The target is BolA-like protein 3 from an unclassified Panagrolaimus.

Target sequence: MLSLIHKSLFQIRQCSTKALSEDEKAIAKKLLEKFPNAKHINAEDISGGCGTMYRIQIETPEFSGKLKVQQHKMVTDCLQDDIKKWHGLVIETVNPKP

Starting nanobody (VHH), numbered sequentially like the target: QVQLQESGGGLVQAGGSLRLSCTASGRTDSLFSMGWFRQAPGKDREFVAAILWNGQTLDNAGSVKGRFTISRDNAKNTVYLQMNSLKPEDTAVYYCAASKNVSRYRAEYYDYWGQGTQVTVSS

Predicted starting complex, target first:
Amino acid sequence: MLSLIHKSLFQIRQCSTKALSEDEKAIAKKLLEKFPNAKHINAEDISGGCGTMYRIQIETPEFSGKLKVQQHKMVTDCLQDDIKKWHGLVIETVNPKP
Amino acid sequence: QVQLQESGGGLVQAGGSLRLSCTASGRTDSLFSMGWFRQAPGKDREFVAAILWNGQTLDNAGSVKGRFTISRDNAKNTVYLQMNSLKPEDTAVYYCAASKNVSRYRAEYYDYWGQGTQVTVSS
Repeated sequence: MLSLIHKSLFQIRQCSTKALSEDEKAIAKKLLEKFPNAKHINAEDISGGCGTMYRIQIETPEFSGKLKVQQHKMVTDCLQDDIKKWHGLVIETVNPKP
Repeated sequence: QVQLQESGGGLVQAGGSLRLSCTASGRTDSLFSMGWFRQAPGKDREFVAAILWNGQTLDNAGSVKGRFTISRDNAKNTVYLQMNSLKPEDTAVYYCAASKNVSRYRAEYYDYWGQGTQVTVSS
């Protein structure tokens, strides 16, 4: 009884230490493959290390001339399978600067 | 969480070469990119070069095209900037920078900075 509870708490704490950078890198890599000319890509776990809520920041020329809702759709289409695993998502798209 | 230490700056004659080093310590496994910026007196900080986690490199083709080469020694967590064919306009404080995300040429996207090393190119 006590060891199962302890293992569950231990797993929660462990996920914030190791899984964060690997999962964040995998998301950023997928975005870079879809948007190879991106000037900036940030994929940040904002769930305190459990990998269930992400903030995506991206600046790329492919957003030029598109509405915010279109830009966000381009990001969510790219991450469609990943988003199904998450509890939350914040998308910040930035128009390219000269 | 990450500390950056630059070295290798100094005084050099025009046409000469200099190699800057930047050693990262701390939680370096979280870094996506490392790079170099420079700031000359009275000017804004300028992107020089960067290297991504996958070994891809970028440089500021307009200002340093073909003269500067960025490289990395993963075993030492050290990034190098080899500067060849130096010109007086290369005189600046050179800063090492690192980021936890895919950051390219904009300084505001870099999370960690060194204290800078002076490079002075005399004519």

All structures and outcomes described here are model predictions, and experiments might show different effects on binding.

Trial 1, W53Y+N54D, ranks better than the starting design and becomes the reference. In the binder's CDR2, Trp53 lies against target Lys29, whereas Tyr53 rests on Lys25. Asn54 has no lasting contact, but Asp54 forms a salt bridge with Lys29. Elsewhere, the backbone of binder Leu31 gains a hydrogen bond to Lys25, and binder Asn101 loses one to target Asn42. An acid plausibly suits this lysine-bearing helix, although the two mutations are not tested separately.

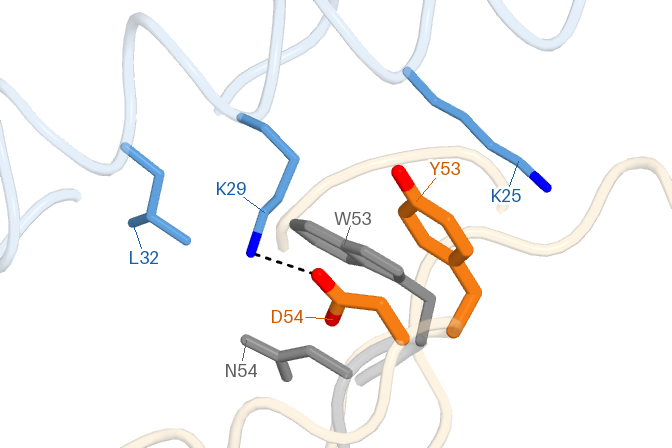
W53Y+N54D beside target Lys25, Lys29 and Leu32, with old side chains in gray, new ones in orange and target residues in blue. Dashes in these pictures mark polar contacts in a single prediction; some don't hold up in repeat predictions, and the text doesn't count them.

Trial 2, L31G+F32L, ranks far worse. In the reference, CDR1 meets the same target helix through the Leu31 backbone bond to Lys25 and the packing of Phe32 against Lys25 and Ala28. The variant cannot be placed on the target with confidence. Glycine may loosen the loop, or leucine may fit the helix poorly, and either could be responsible.

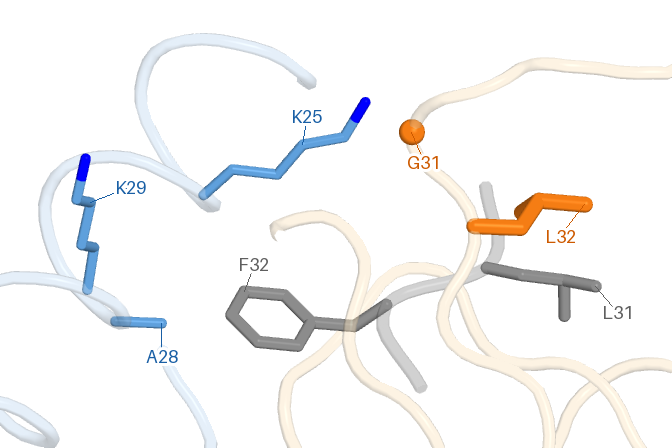
L31G+F32L with target Lys25, Ala28 and Lys29.

Trial 3, D29S+S103A, ranks worse than the reference. Binder Asp29 in CDR1 hydrogen-bonds to target Lys25 through its backbone, while Ser103 in CDR3 only grazes target Lys39 and His40. Neither side chain has an obvious role, yet the variant has no reliable pose. The contacts leave the drop unexplained.

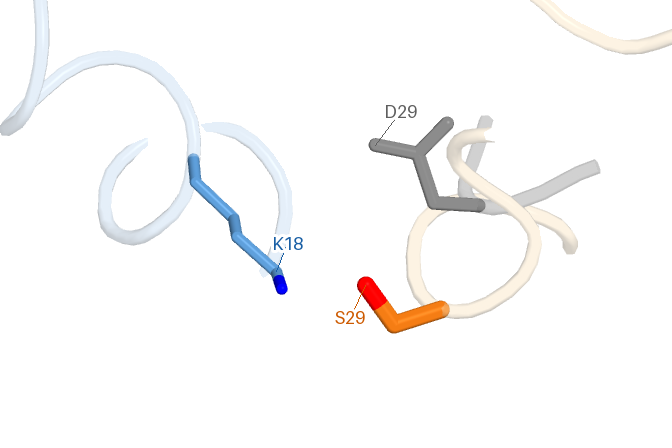
D29S near target Lys18.

In trial 4, K100R ranks worse. At this CDR3 position, neither lysine nor arginine holds a persistent contact with the target. The positive charge is retained, and nothing at the interface accounts for the difference.

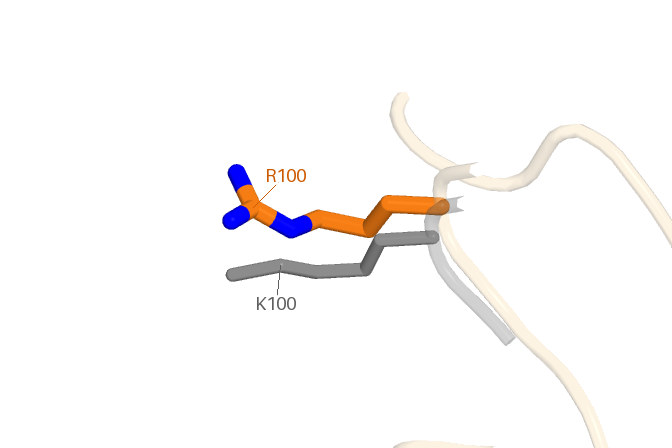
K100R, with no target residue close enough to be drawn.

Trial 5, D29N, also ranks worse. Binder Asn29 keeps the backbone hydrogen bond to target Lys25, so the main change is the loss of a negative charge. The acid may offer longer-range attraction to this lysine-rich part of the target, or help to shape CDR1, but no direct contact shows this.

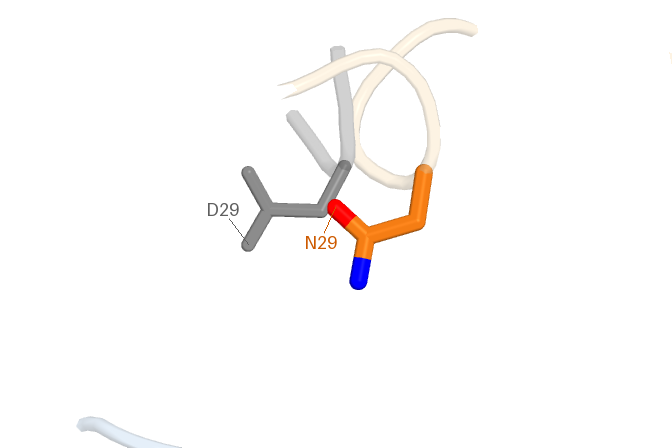
D29N, with no target residue within drawing range.

With Y105D, trial 6 ranks better and supplies the new reference. Tyr105 in CDR3 leans on Lys39, which belongs to a target strand, and Asp105 replaces that packing with a salt bridge to the same residue. Because the mutation is made alone, the gain can be assigned to it. Pairing with the lysine's charge appears to be worth more here than covering it with a ring.

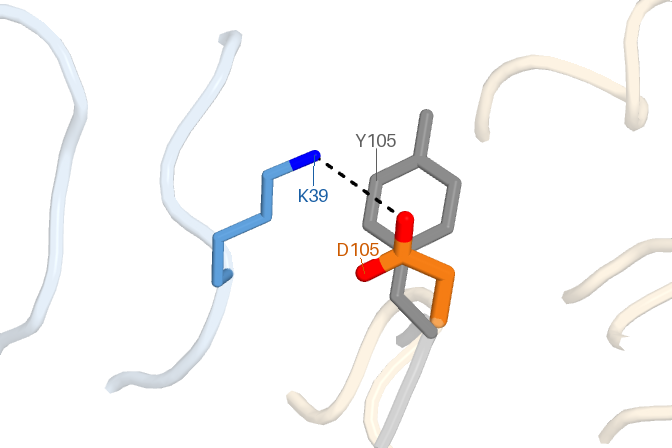
Y105D beside target Lys39.

Trial 7, V102E, ranks far worse. Val102 in CDR3 packs against target Leu32 and Ile41, where helix and strand meet, and its backbone hydrogen-bonds to that of Ile41. With glutamate, no dependable pose emerges. The likely cost is a charged group pushed against nonpolar side chains, which may also disturb the backbone pairing.

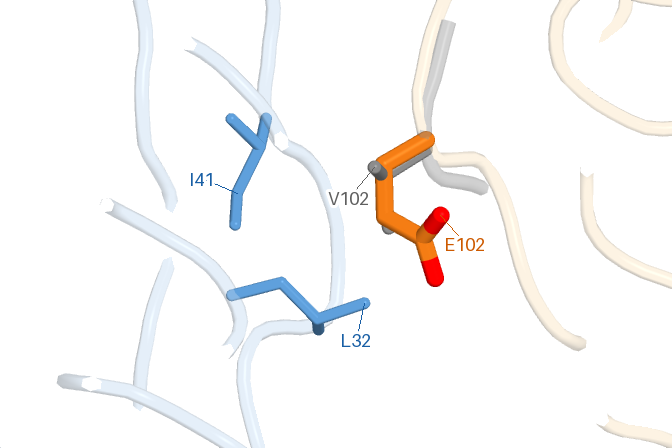
V102E with target Leu32 and Ile41.

F32M, in trial 8, ranks better and is carried forward. Binder Phe32 touches target Lys25 and Ala28, and Met32 keeps both while also reaching Lys29. A flexible, unbranched side chain may follow the helix surface more closely than a rigid ring. Meanwhile, binder Asn101 regains its hydrogen bond to Asn42, binder Gln56 loses one to Lys29, and binder Arg106 comes close to the like charge of target Lys97.

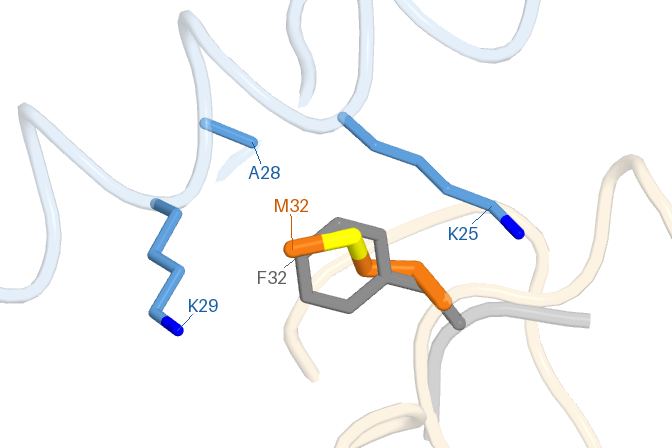
F32M against target Lys25, Ala28 and Lys29.

Trial 9, S103V, ranks better and updates the reference. Like the serine it replaces, binder Val103 makes only glancing contact with target Lys39 and His40. The visible change is at nearby binder Asn101, which now packs against Ile41 and gives up its hydrogen bond to Asn42. Valine favors an extended backbone, so it may steady CDR3 along the target strand, an indirect effect that the contacts do not establish.

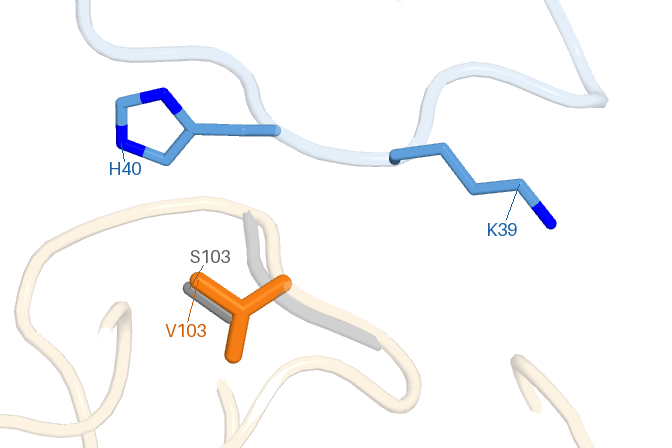
S103V near target Lys39 and His40.

In trial 10, V102A ranks far worse, and the binder's placement becomes uncertain. Alanine could in principle keep the backbone bond to target Ile41, but it lacks the branches with which Val102 meets Leu32 and Ile41. Taken with V102E, this suggests that the site needs enough nonpolar bulk to fill it, and that merely avoiding charge is insufficient.

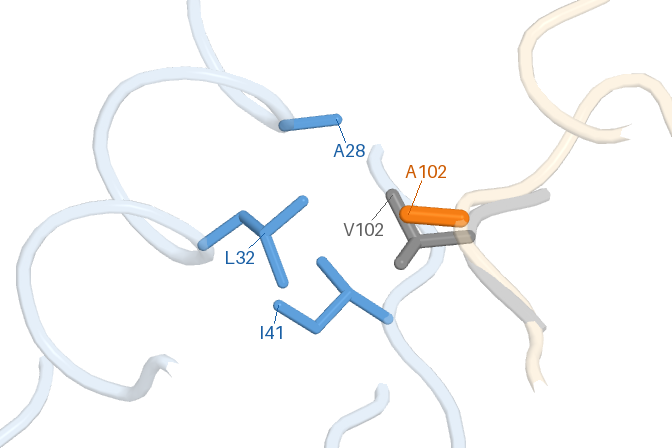
V102A with target Ala28, Leu32 and Ile41.

Trial 11, N101I+R106W, likewise ranks far worse. In the reference CDR3, Asn101 hydrogen-bonds to target His40 and lies along His40, Ile41 and Asn42, while Arg106 forms a salt bridge with target Glu59. The variant yields no trustworthy pose. Isoleucine cannot make the side-chain hydrogen bonds of an amide, and tryptophan is bulky and uncharged, but their separate costs are unknown.

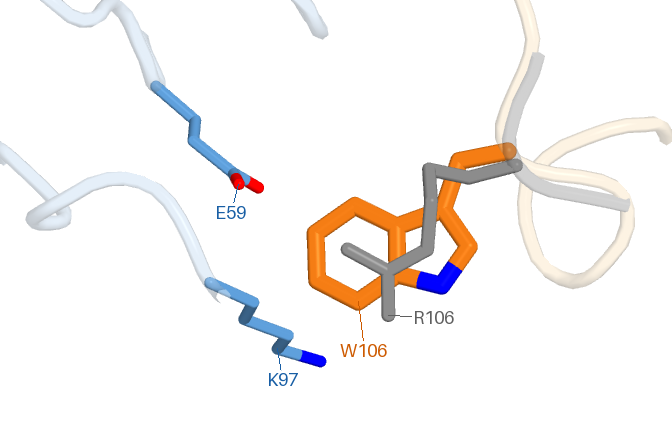
R106W near target Glu59 and Lys97, with the variant laid onto the earlier design's pose.

S30Y, in trial 12, ranks about the same and is not adopted. Ser30 in CDR1 brushes target Ser21 and Lys25, whereas Tyr30 rests against Ser21. There is room for a ring, but this added packing on a small polar residue brings no evident benefit.

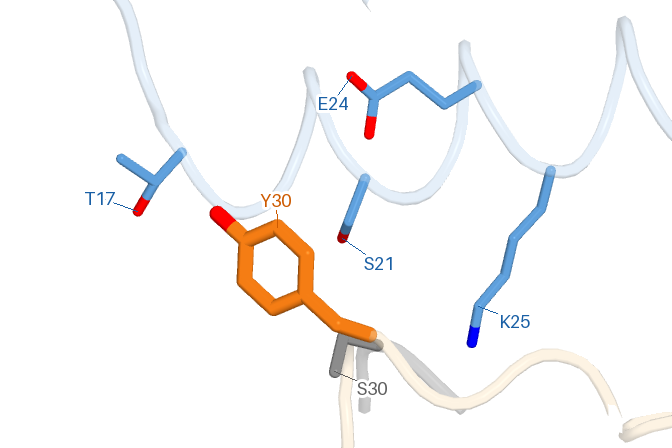
S30Y with target Thr17, Ser21, Glu24 and Lys25.

Trial 13, T57I+K100R, ranks better, and both mutations enter the reference. Position 57 in CDR2 makes no sustained contact as either threonine or isoleucine. Arg100, unlike Lys100, forms a salt bridge with target Glu24 and a hydrogen bond to Asn42, linking the helix and the strand. CDR1 also rearranges: Arg27 hydrogen-bonds to the backbone of target Thr17, and Asp29 packs against Ala19 and pairs its backbone with that of Leu20. In exchange, binder Asp29 and Leu31 lose their backbone bonds to Lys25, and Met32 leaves Ala28.

The new arginine contacts offer a plausible explanation, but K100R alone ranks worse in trial 4, where it makes neither. Its value therefore seems to depend on context, whether that is Ile57 or the mutations adopted in between.

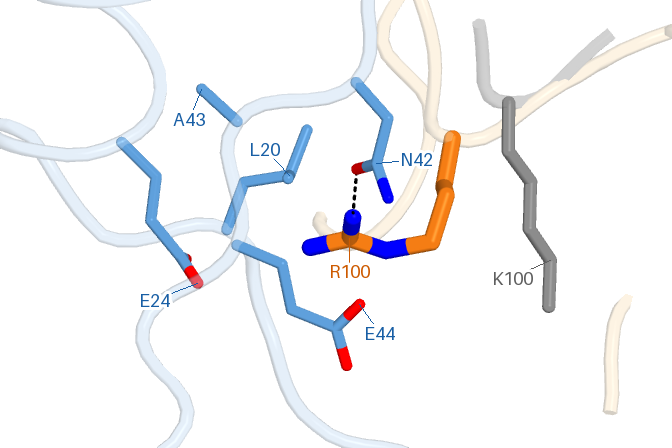
K100R among target Leu20, Glu24, Asn42, Ala43 and Glu44.

Trial 14, D29E+V102K, ranks far worse and gives no well-defined pose. Glutamate lengthens the side chain at binder position 29, which now sits against the target loop at Ala19 and Leu20. Lysine brings a long, charged side chain to the nonpolar site that Val102 occupies between Leu32 and Ile41. The earlier results at position 102 make V102K the stronger suspect, though D29E may contribute.

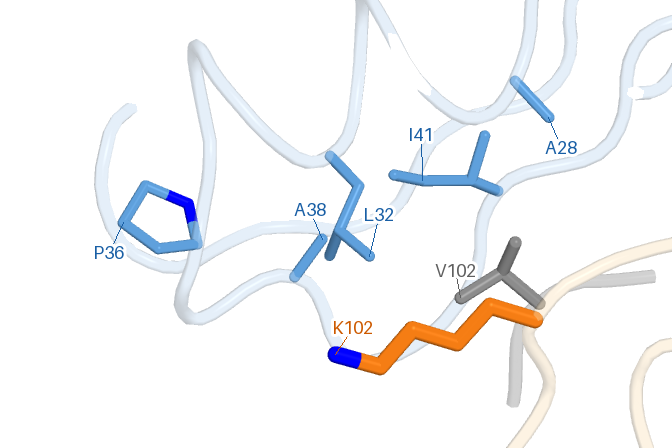
V102K with target Ala28, Leu32, Pro36, Ala38 and Ile41.

In trial 15, Y53I ranks worse. Binder Ile53 touches target Lys25 and Lys29 just as Tyr53 does, but the pose shifts. Binder Arg27 and Asp29 lose their hold on Thr17, Ala19 and Leu20. Asp29 instead hydrogen-bonds to Ser21 and, through its backbone, to Lys25, while Met32 picks up Glu24. A flat ring against the lysine side chains may position the binder better than a branched aliphatic group does.

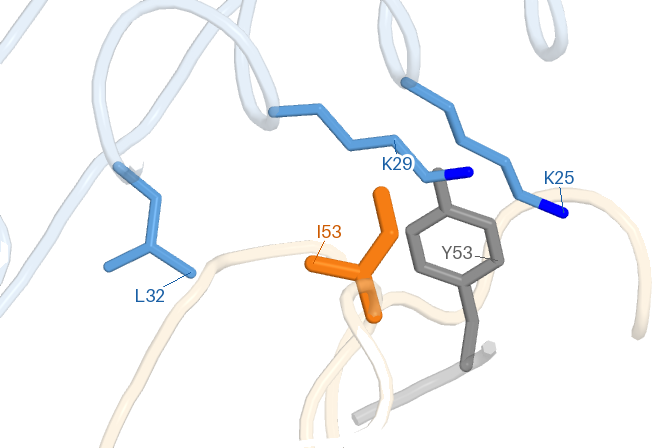
Y53I with target Lys25, Lys29 and Leu32, the old binder laid onto the new pose.

Trial 16, L52V+Y109F, ranks worse as well. Leu52 in CDR2 packs against target Lys29, whereas the shorter valine only skims Lys29 and Leu32. Phe109 in CDR3 stays on target His40 but lacks the hydroxyl with which Tyr109 bonds to Glu59. CDR1 again releases Thr17, Ala19 and Leu20, as the Asp29 backbone turns to Ser21 and Lys25 and Met32 returns to Ala28. Each mutation gives up a contact, so the decline cannot be assigned to just one.

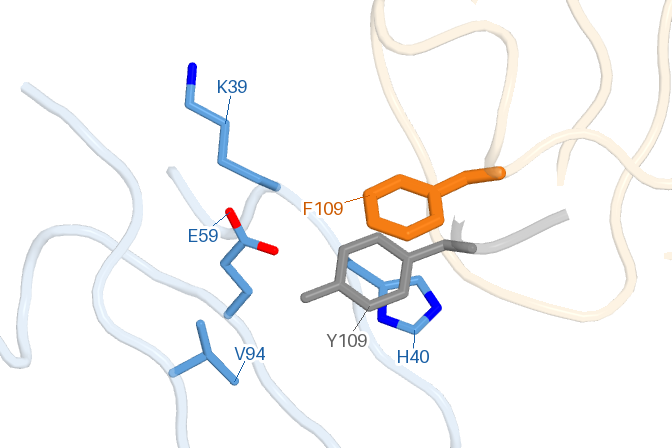
Y109F with target Lys39, His40, Glu59 and Val94.

For trial 17, D54N+R100F, the ranking is far worse and the pose is unresolved. Both mutations remove a binder charge that has a partner on the target helix: Asp54 pairs with Lys29, and Arg100 with Glu24. Phenylalanine also cannot replace the arginine's hydrogen bond to Asn42. The result is consistent with these charge pairs helping to hold the current pose, without showing which matters more.

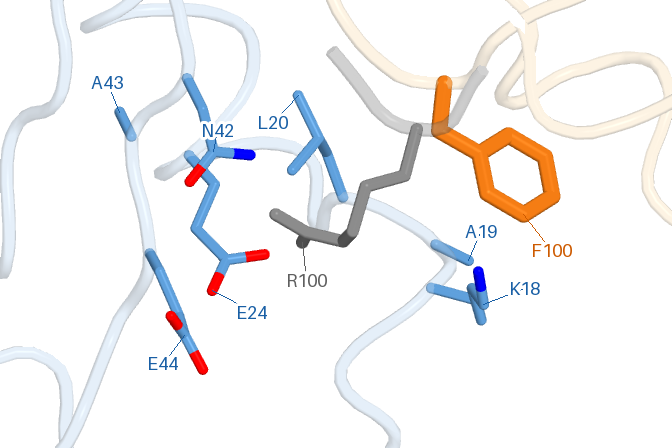
R100F with target Lys18, Ala19, Leu20, Glu24, Asn42, Ala43 and Glu44.

Trial 18, R106Y, ranks about the same, leaving the reference unchanged. Binder Arg106 forms a salt bridge with target Glu59 and a hydrogen bond to the backbone of Lys97, but it also lies against that lysine, close to its positive charge. Tyr106 packs against Lys39, Glu59 and Lys97. Broader packing and relief from repulsion may offset the lost polar bonds. The Glu59 salt bridge thus looks dispensable, and its loss alone is unlikely to explain trial 11.

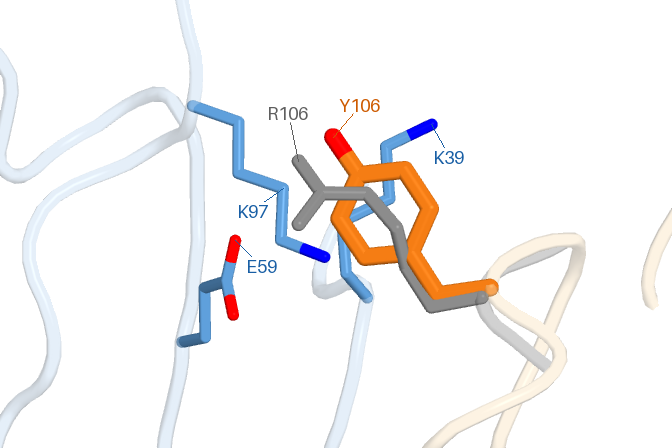
R106Y with target Lys39, Glu59 and Lys97.

The best design overall is the one from trial 13, which carries F32M+W53Y+N54D+T57I+K100R+S103V+Y105D. It ranks far better than the starting nanobody, and its interface is predicted with confidence.

Final sequence: QVQLQESGGGLVQAGGSLRLSCTASGRTDSLMSMGWFRQAPGKDREFVAAILYDGQILDNAGSVKGRFTISRDNAKNTVYLQMNSLKPEDTAVYYCAASRNVVRDRAEYYDYWGQGTQVTVSS

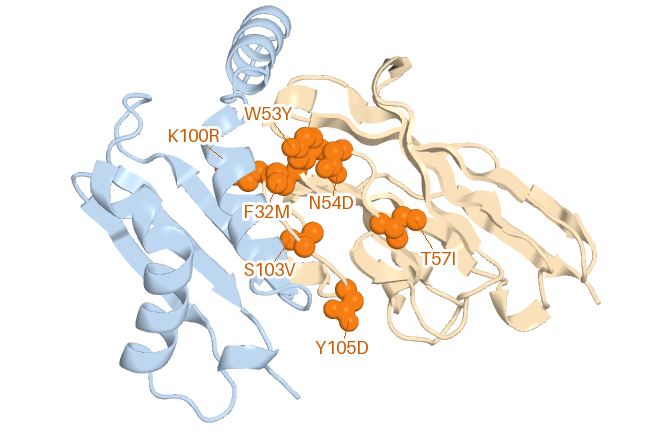
The final complex, with the target in pale blue, the binder in pale orange and side chains that differ from the start as orange spheres.

Against this target, the predictions favor a CDR3 that runs along the strand from Lys39 to Asn42, with binder Val102 and Arg104 pairing their backbones with target Ile41 and Lys39. Position 102 appears to need a compact, branched, nonpolar side chain against Leu32 and Ile41, since every design with alanine or a charged residue there ranks far worse. Valine is preferred to serine at position 103. Asn101 and Tyr109 provide hydrogen bonds to target His40 and Glu59, respectively, and are best retained, although each is changed only alongside another mutation.

Around this core, the predictions favor complementary charges: binder Asp105 for target Lys39, Asp54 for Lys29 and, in the final context with Ile57, Arg100 for Glu24. The helix face bearing Lys25 and Lys29 is best covered by flexible Met32 and aromatic Tyr53, with Leu52 alongside. In CDR1, the favored pose places Arg27 and Asp29 on the target loop from Thr17 to Leu20, and no design that replaces Asp29 ranks as well as its reference. Positions 30 and 106 accept tyrosine without gain. The changes to avoid are shrinking or charging position 102, replacing the ring at position 53 with isoleucine, and removing the charges at positions 54 and 100 together.